# Side-chain swaps in a nanobody against an Anaerostipes HTH domain-containing protein

The nanobody covers a surface of an HTH domain-containing protein from Anaerostipes where helices and short strands form a hydrophobic patch, bordered by polar and charged loops. All structures and binding effects described here come from calculation, not experiment.

Target sequence: MKRRSTEIMQAILRSKENDISAKQFMSRYDISRRTLKNDINEINDFLKTISMEEILITEDGSFKFGGGCLTEKQ

Starting nanobody: QVQLVESGGGLVQPGGSLRLSCAASRSVSRFVYMGWYRQAPGKERESVASHEVLGPIEYADSVKGRFTISRDNAKNTVYLQMNSLKPEDTAVYYCTTRELNRRSNSWGQGTQVTVSS

A model of the two together, with the target as the first chain:
Amino acid sequence: MKRRSTEIMQAILRSKENDISAKQFMSRYDISRRTLKNDINEINDFLKTISMEEILITEDGSFKFGGGCLTEKQ
Amino acid sequence: QVQLVESGGGLVQPGGSLRLSCAASRSVSRFVYMGWYRQAPGKERESVASHEVLGPIEYADSVKGRFTISRDNAKNTVYLQMNSLKPEDTAVYYCTTRELNRRSNSWGQGTQVTVSS
Repeated sequence: MKRRSTEIMQAILRSKENDISAKQFMSRYDISRRTLKNDINEINDFLKTISMEEILITEDGSFKFGGGCLTEKQ
Repeated sequence: QVQLVESGGGLVQPGGSLRLSCAASRSVSRFVYMGWYRQAPGKERESVASHEVLGPIEYADSVKGRFTISRDNAKNTVYLQMNSLKPEDTAVYYCTTRELNRRSNSWGQGTQVTVSS
């Protein structure tokens, strides 16, 4: 898994307050929303191997666990 | 708030084994941290076994090689397998977890383990 994806995963999973957002990662790493989504997909492939639920980006751009199917809605 | 209920404690002779169970009201696959603590009379509560999901499993030196923490997603349960029990393991054992974006842990009510002849 890429170093950027590992850092993003660690920040999300170690967060003790809901103050981490997709926009913060895009700004920090100078990446597009599409690139961030690809990183999240890589993270979710790893989480599956350790029997964790998938991470979803919420409508307000924060992160949560979501069981099962990913559903993107605007 | 996740609810945790410990079970499997009891009276056991030195050298014996027990398996503690921690039933969770939410999926254990969402726990970014799980652990077992114990408190003996007159002592402070101490960590026995813990696992942050991205880190290694950690054990107190006094229980290494004898105790094993695990989880079973299908049964929605966290376990502590305790082997080669000693009188100094006598304590109330507490299960604890943390969910995403939570500052503090959730705790169970505890289960008594007594190791005595």

Numbering runs sequentially along each chain, without an antibody scheme. Residues belong to the nanobody unless marked as the target's. Each design is built on the running best, initially the starting nanobody, and compared with it.

## Design 1

Arg30→Asn/Arg102→Gln replaces two arginines. In CDR1, Arg30 forms a salt bridge with target Glu53 and rests on target Phe65; in CDR3, Arg102 only grazes target Ser15 and Lys16. The design is predicted to bind far worse. Asn30 keeps Phe65 but loses Glu53 altogether, a plausible cost, since Gln102 remains as peripheral as the arginine.

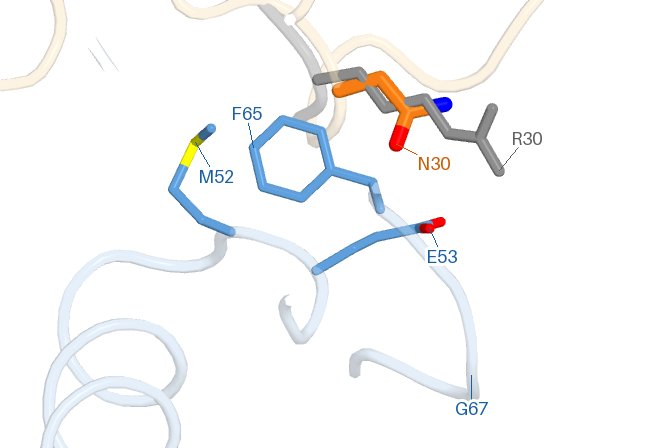
Arg30→Asn near target Glu53 and Phe65, with the old side chain gray, the new one orange and target residues blue. The close-ups each come from a single predicted structure, whose polar contacts are dashed; the text goes by what most predictions agree on, which may be fewer bonds.

## Design 2

Leu54→Met/Arg102→Ser alters the CDR2 leucine lying against Met9, Gln10 and Leu13 of a target helix, along with the peripheral arginine. The pair underperforms in silico. Both new residues keep the same neighbors, so the contacts offer no explanation, although flexible methionine may pay more to settle against the helix.

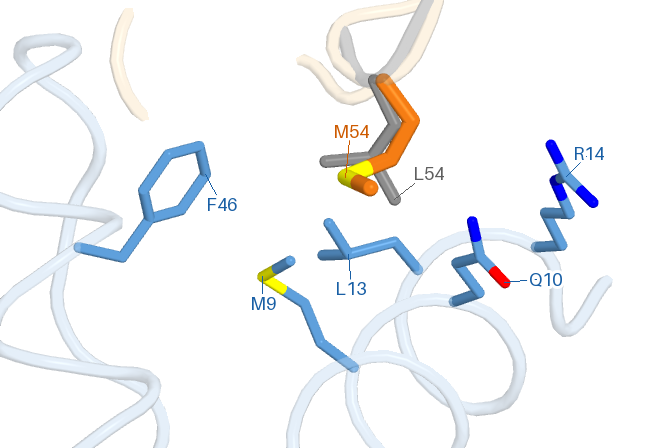
Leu54→Met beside target Met9, Gln10 and Leu13.

## Design 3

Leu54→Ile/Leu100→Met changes the same helix contact and the CDR3 leucine that meets target Ile12, Leu13, Lys64 and Phe65. The calculation favors this design, which becomes the running best. Ile54 retains its partners, Met100 gives up Leu13, and Arg98 gains a hydrogen bond to that target residue's backbone. The reshaped hydrophobic side chains may fit the patch better, but neither can be credited alone.

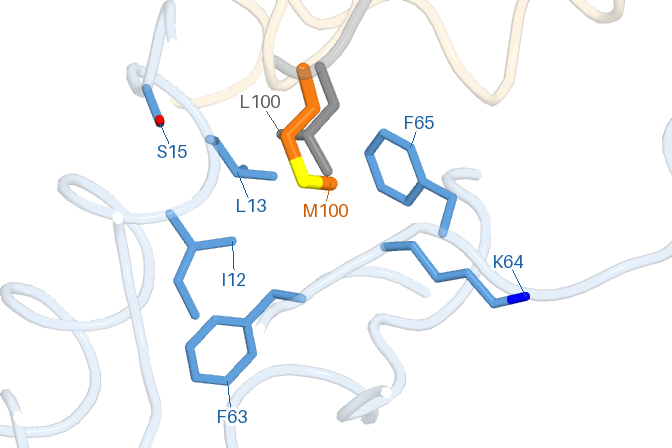
Leu100→Met among target Ile12, Leu13, Lys64 and Phe65.

## Design 4

Arg26→Phe/Glu52→Ser removes a CDR1 arginine touching target Cys69 and a CDR2 glutamate that forms a salt bridge with target Arg14. By the model, the result is much less likely to bind. No reliable placement emerges, so its contacts are unknown. Short, neutral serine cannot replace the charge pair, and the exposed phenylalanine may add to the cost.

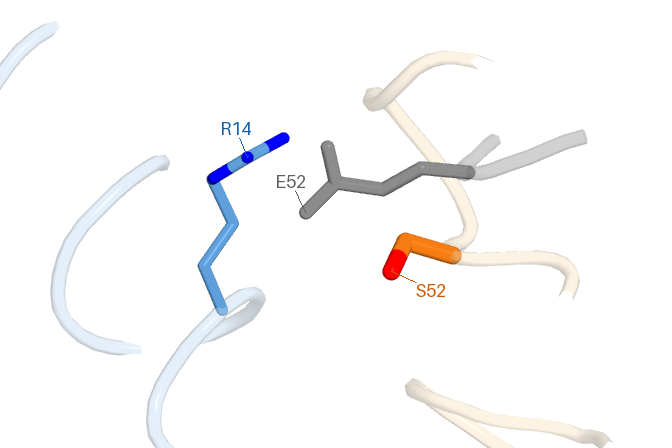
Glu52→Ser opposite target Arg14.

## Design 5

Glu52→Leu/Asn101→Leu makes two polar positions hydrophobic. Glu52 pairs with target Arg14, while Asn101 in CDR3 lies along target Glu17 and Asn18 and hydrogen-bonds to target Ser15 and the Phe63 backbone. The swaps are expected to reduce affinity sharply. Leu52 touches Arg14 without balancing its charge. Leu101 reaches target Ile20 and Phe63 but keeps only its backbone bond to Ser15. The added packing apparently does not repay the lost polar interactions.

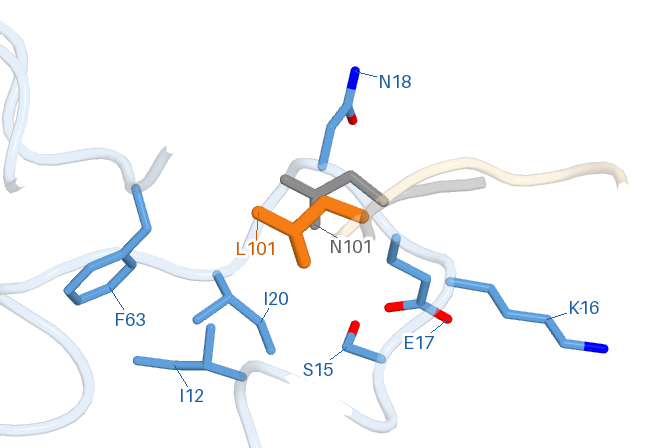
Asn101→Leu near target Ser15, Glu17, Ile20 and Phe63.

## Design 6

Ile54→Tyr/Asn101→Asp puts a ring where isoleucine meets target Met9, Gln10 and Leu13, and an acid where asparagine lines the target's Ser15–Asn18 loop. The calculation strongly disfavors this combination and cannot position it with confidence. Tyrosine may crowd the helix, and aspartate may be repelled by target Glu17.

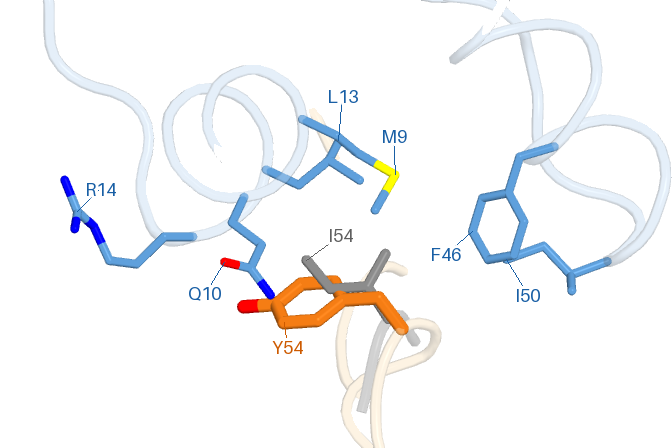
Ile54→Tyr against target Met9, Gln10, Leu13 and Arg14.

## Design 7

Ser29→Ile/Arg30→Leu replaces neighbors that both engage target Glu53, the serine through hydrogen bonds and the arginine through a salt bridge. Arg30 also contacts target Phe65 and the Gly66 backbone. Predicted binding is far worse, and the binding geometry is uncertain. Purely hydrophobic side chains probably leave the acidic Glu53 without adequate polar company.

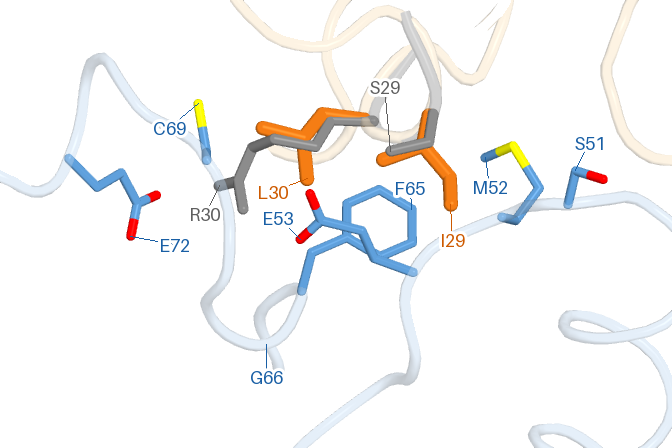
Ser29→Ile/Arg30→Leu laid onto the earlier design's pose, near target Glu53, Phe65 and Gly66.

## Design 8

Phe31→Leu/Asn101→Val changes a CDR1 ring that just brushes target Met52 and the asparagine bonded to target Ser15 and Phe63. This design is less likely to bind, by the model. Leu31 stays marginal. Val101 holds the loop and its backbone bond but loses the side-chain hydrogen bonds, and Arg103 no longer lies against target Glu17. Valine may be too short to compensate by reaching Phe63.

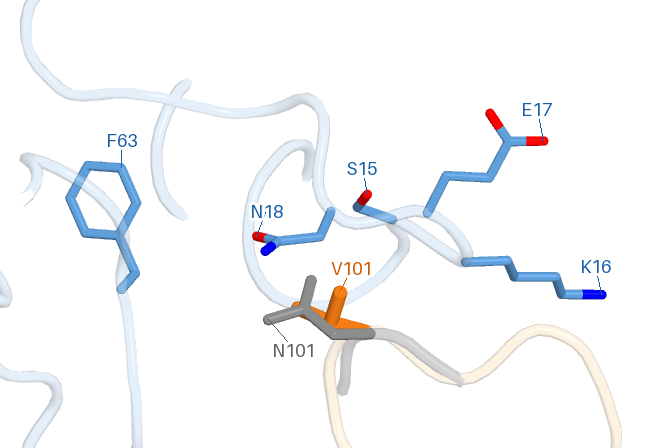
Asn101→Val near target Ser15, Glu17, Asn18 and Phe63.

## Design 9

Ser29→Asn/Phe31→Tyr alters the serine bonded to target Glu53 and the ring at the fringe of target Met52. In silico, it underperforms by a wide margin. Asn29 keeps the backbone bond and leans on both target residues, but loses serine's side-chain bond; Tyr31 still hardly meets the target. These small changes do not account for so large a drop.

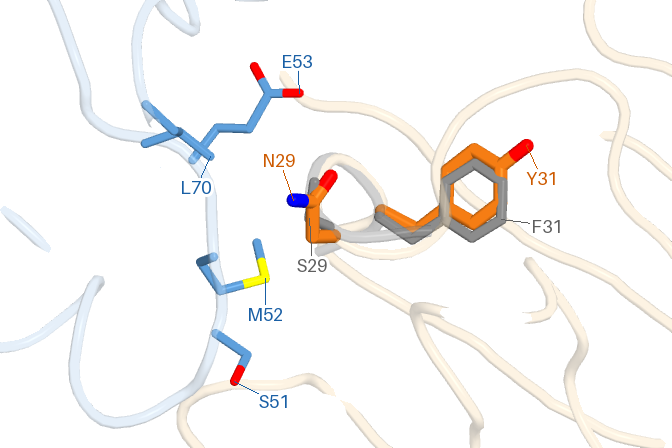
Ser29→Asn/Phe31→Tyr beside target Met52 and Glu53.

## Design 10

Ser29→Arg/Glu52→Asp/Asn101→Asp changes the partners of target Glu53, Arg14 and the Ser15–Asn18 loop, respectively. The design is predicted to bind worse. Arg29 adds hydrogen bonds to the backbone of target Ser51 and Met52, while framework Asn73 loses its bond to Ser51. Asp52 preserves the salt bridge. Asp101 retains only the backbone bond to Ser15, suggesting that an acid sits poorly beside Glu17.

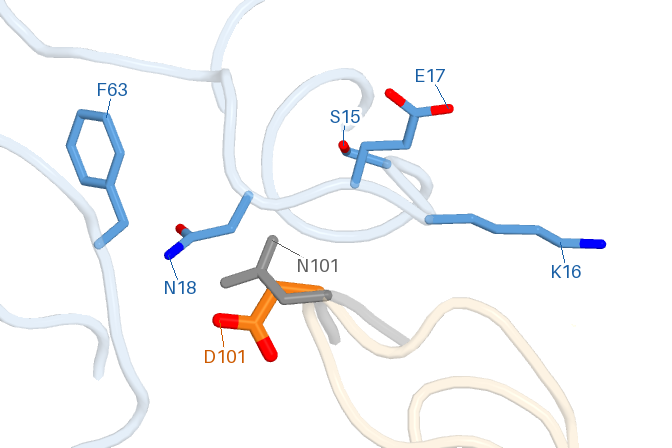
Asn101→Asp near target Ser15, Glu17 and Asn18.

## Design 11

Val32→Ile/Asn101→His enlarges a CDR1 valine resting on target Leu13 and Phe65, and the asparagine spanning target Ser15 and Phe63. The calculation disfavors the pair. Ile32 keeps the same partners. His101 gains hydrogen bonds to target Asn18 and the Ile12 backbone but loses Phe63, and Arg98 releases the backbone of target Leu13 and Ser15. The exchange may be unfavorable, or isoleucine may be too bulky.

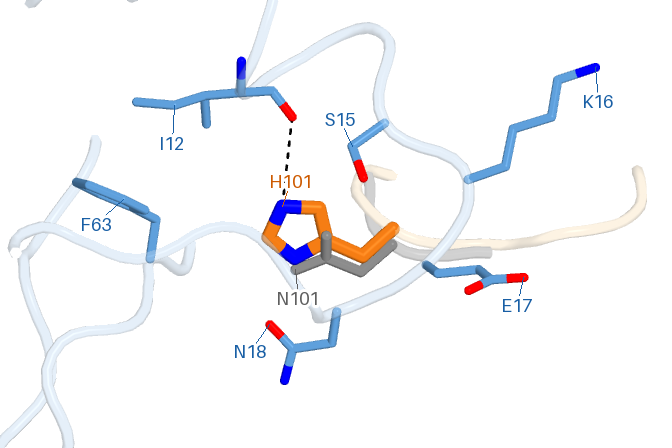
Asn101→His near target Ile12, Ser15, Asn18 and Phe63.

## Design 12

Ser29→Asn/Arg30→Thr/Asn101→Tyr replaces both CDR1 partners of target Glu53 and the asparagine bridging target Ser15 and Phe63. Together, the swaps are expected to enhance affinity, and this design becomes the running best.

Asn29 touches target Met52 and keeps the backbone bond to Glu53. Thr30 lies against target Glu53 and Phe65, so the salt bridge is dispensable in this setting. Tyr101 covers target Ser15, Glu17, Asn18 and Phe63 while still bonding to the Ser15 and Phe63 backbones. Framework Arg71 gains a bond to the target Ser51 backbone, whereas Arg98 and Arg103 lose bonds to the target's backbone. Tyrosine's blend of packing and hydrogen bonding plausibly helps, though its share is not isolated. Asn29 also appeared in design 9, so context evidently matters.

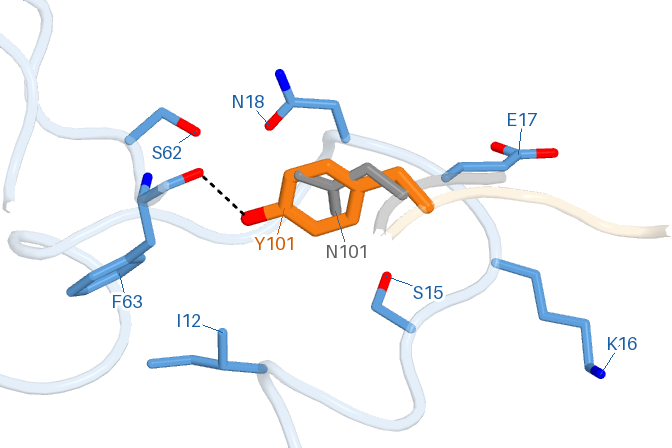
Asn101→Tyr among target Ser15, Glu17, Asn18 and Phe63.

## Design 13

Ile54→Ser/Tyr101→Trp shrinks the residue on target Met9, Gln10 and Leu13 and enlarges the ring between the target's loop and Phe63. The modelled chance of binding falls steeply. Ser54 reaches only Gln10, Trp101 keeps its packing but loses the bond to Phe63, and Met100 parts from target Ile12. Reduced hydrophobic cover of the helix is a likely cause.

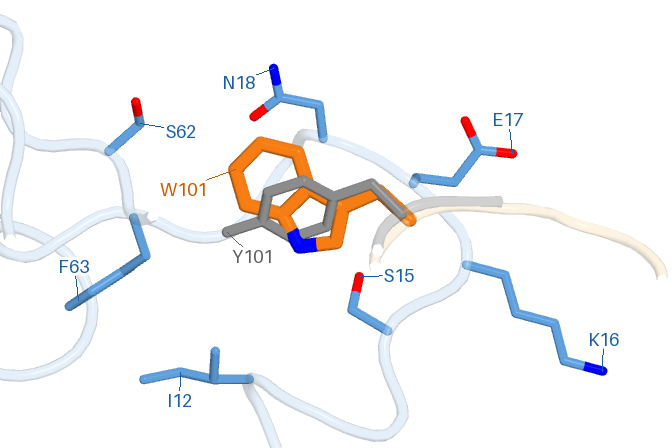
Tyr101→Trp among target Ser15, Glu17, Asn18 and Phe63.

## Design 14

Phe31→Leu/Tyr101→Met replaces the ring skimming target Met52 and the tyrosine bonded to the target Phe63 backbone. Predicted binding is about the same, and the running best stands. Leu31 remains peripheral. Met101 gives up that bond and the packing along the loop, but rests on target Ile20 and Phe63, while Met100 also gains Phe63. Hydrophobic contact seems able to offset the losses.

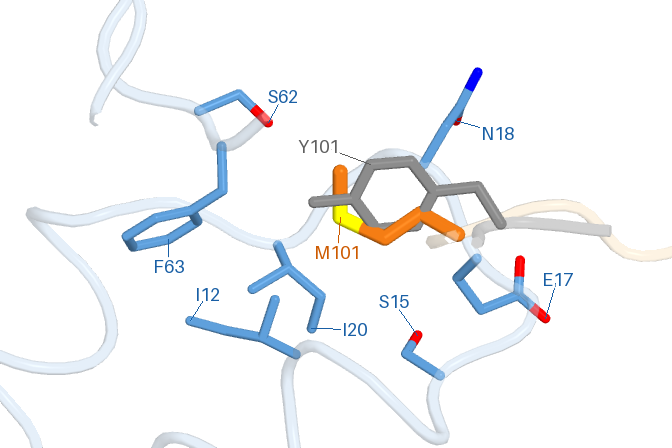
Tyr101→Met near target Ser15, Ile20 and Phe63.

## Design 15

Ser27→Gly/Thr30→Asp alters a CDR1 serine hydrogen-bonded to the target Gly68 backbone and the threonine on target Glu53 and Phe65. The design is heavily disfavored by the calculation, which finds no trustworthy arrangement of the complex. Aspartate would place like charges together at Glu53, and glycine may loosen the loop.

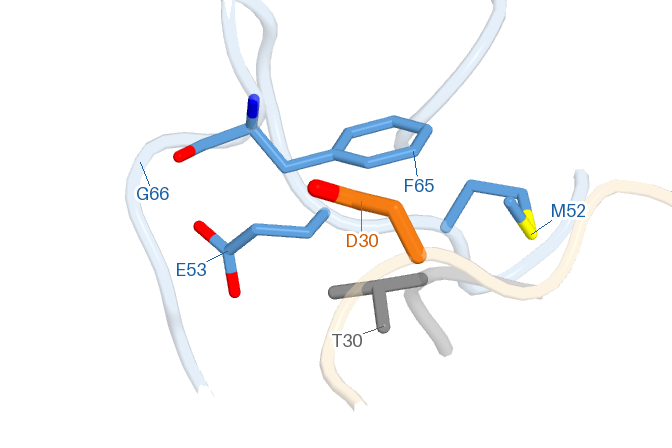
Thr30→Asp laid onto the earlier design's pose, near target Glu53 and Phe65.

## Design 16

Val53→Ile/Arg102→Trp enlarges the CDR2 valine on target Met52 and the arginine that makes slight contact with target Ser15 and Lys16. It underperforms in silico. The contacts are unchanged and leave the result unexplained, though a largely exposed tryptophan would gain little from its size.

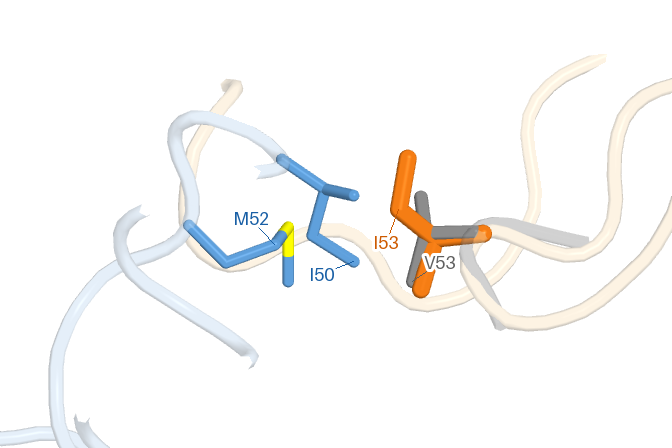
Val53→Ile beside target Ile50 and Met52.

## What the target asks of a binder

The overall best is design 12, carrying Ser29→Asn/Arg30→Thr/Leu54→Ile/Leu100→Met/Asn101→Tyr. It is predicted to bind far better than the starting nanobody, with a confidently modelled interface.

Final nanobody: QVQLVESGGGLVQPGGSLRLSCAASRSVNTFVYMGWYRQAPGKERESVASHEVIGPIEYADSVKGRFTISRDNAKNTVYLQMNSLKPEDTAVYYCTTREMYRRSNSWGQGTQVTVSS

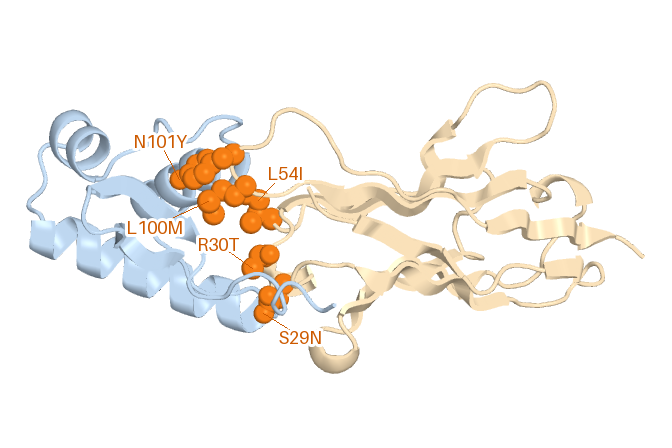
The final complex, with the target pale blue, the nanobody pale orange and side chains that differ from the start as orange spheres.

Because swaps were always combined, preferences at single positions are inferences. The predictions favor medium-sized hydrophobic side chains at the center: Val32 on target Leu13 and Phe65, Val53 on target Met52, Ile54 on target Met9 and Leu13, and Met100 on target Ile12 and Phe65. At position 101, they favor a long, uncharged side chain that reaches target Phe63, with tyrosine and methionine faring alike. Reach alone is no guarantee, as the leucine and tryptophan designs show.

At the rim, the favored designs keep Glu52 opposite target Arg14, Arg103 opposite target Glu17, and the backbone hydrogen bonds from position 29 to target Glu53 and from 101 to target Ser15. Position 30 appears best served by a polar side chain that touches both target Glu53 and Phe65, as threonine and arginine do.

The calculations argue against acids at 30 or 101, a neutral residue at 52, hydrophobic residues at both 29 and 30, and a very small or aromatic residue at 54. No design that altered the peripheral positions 31 or 102 brought a predicted gain.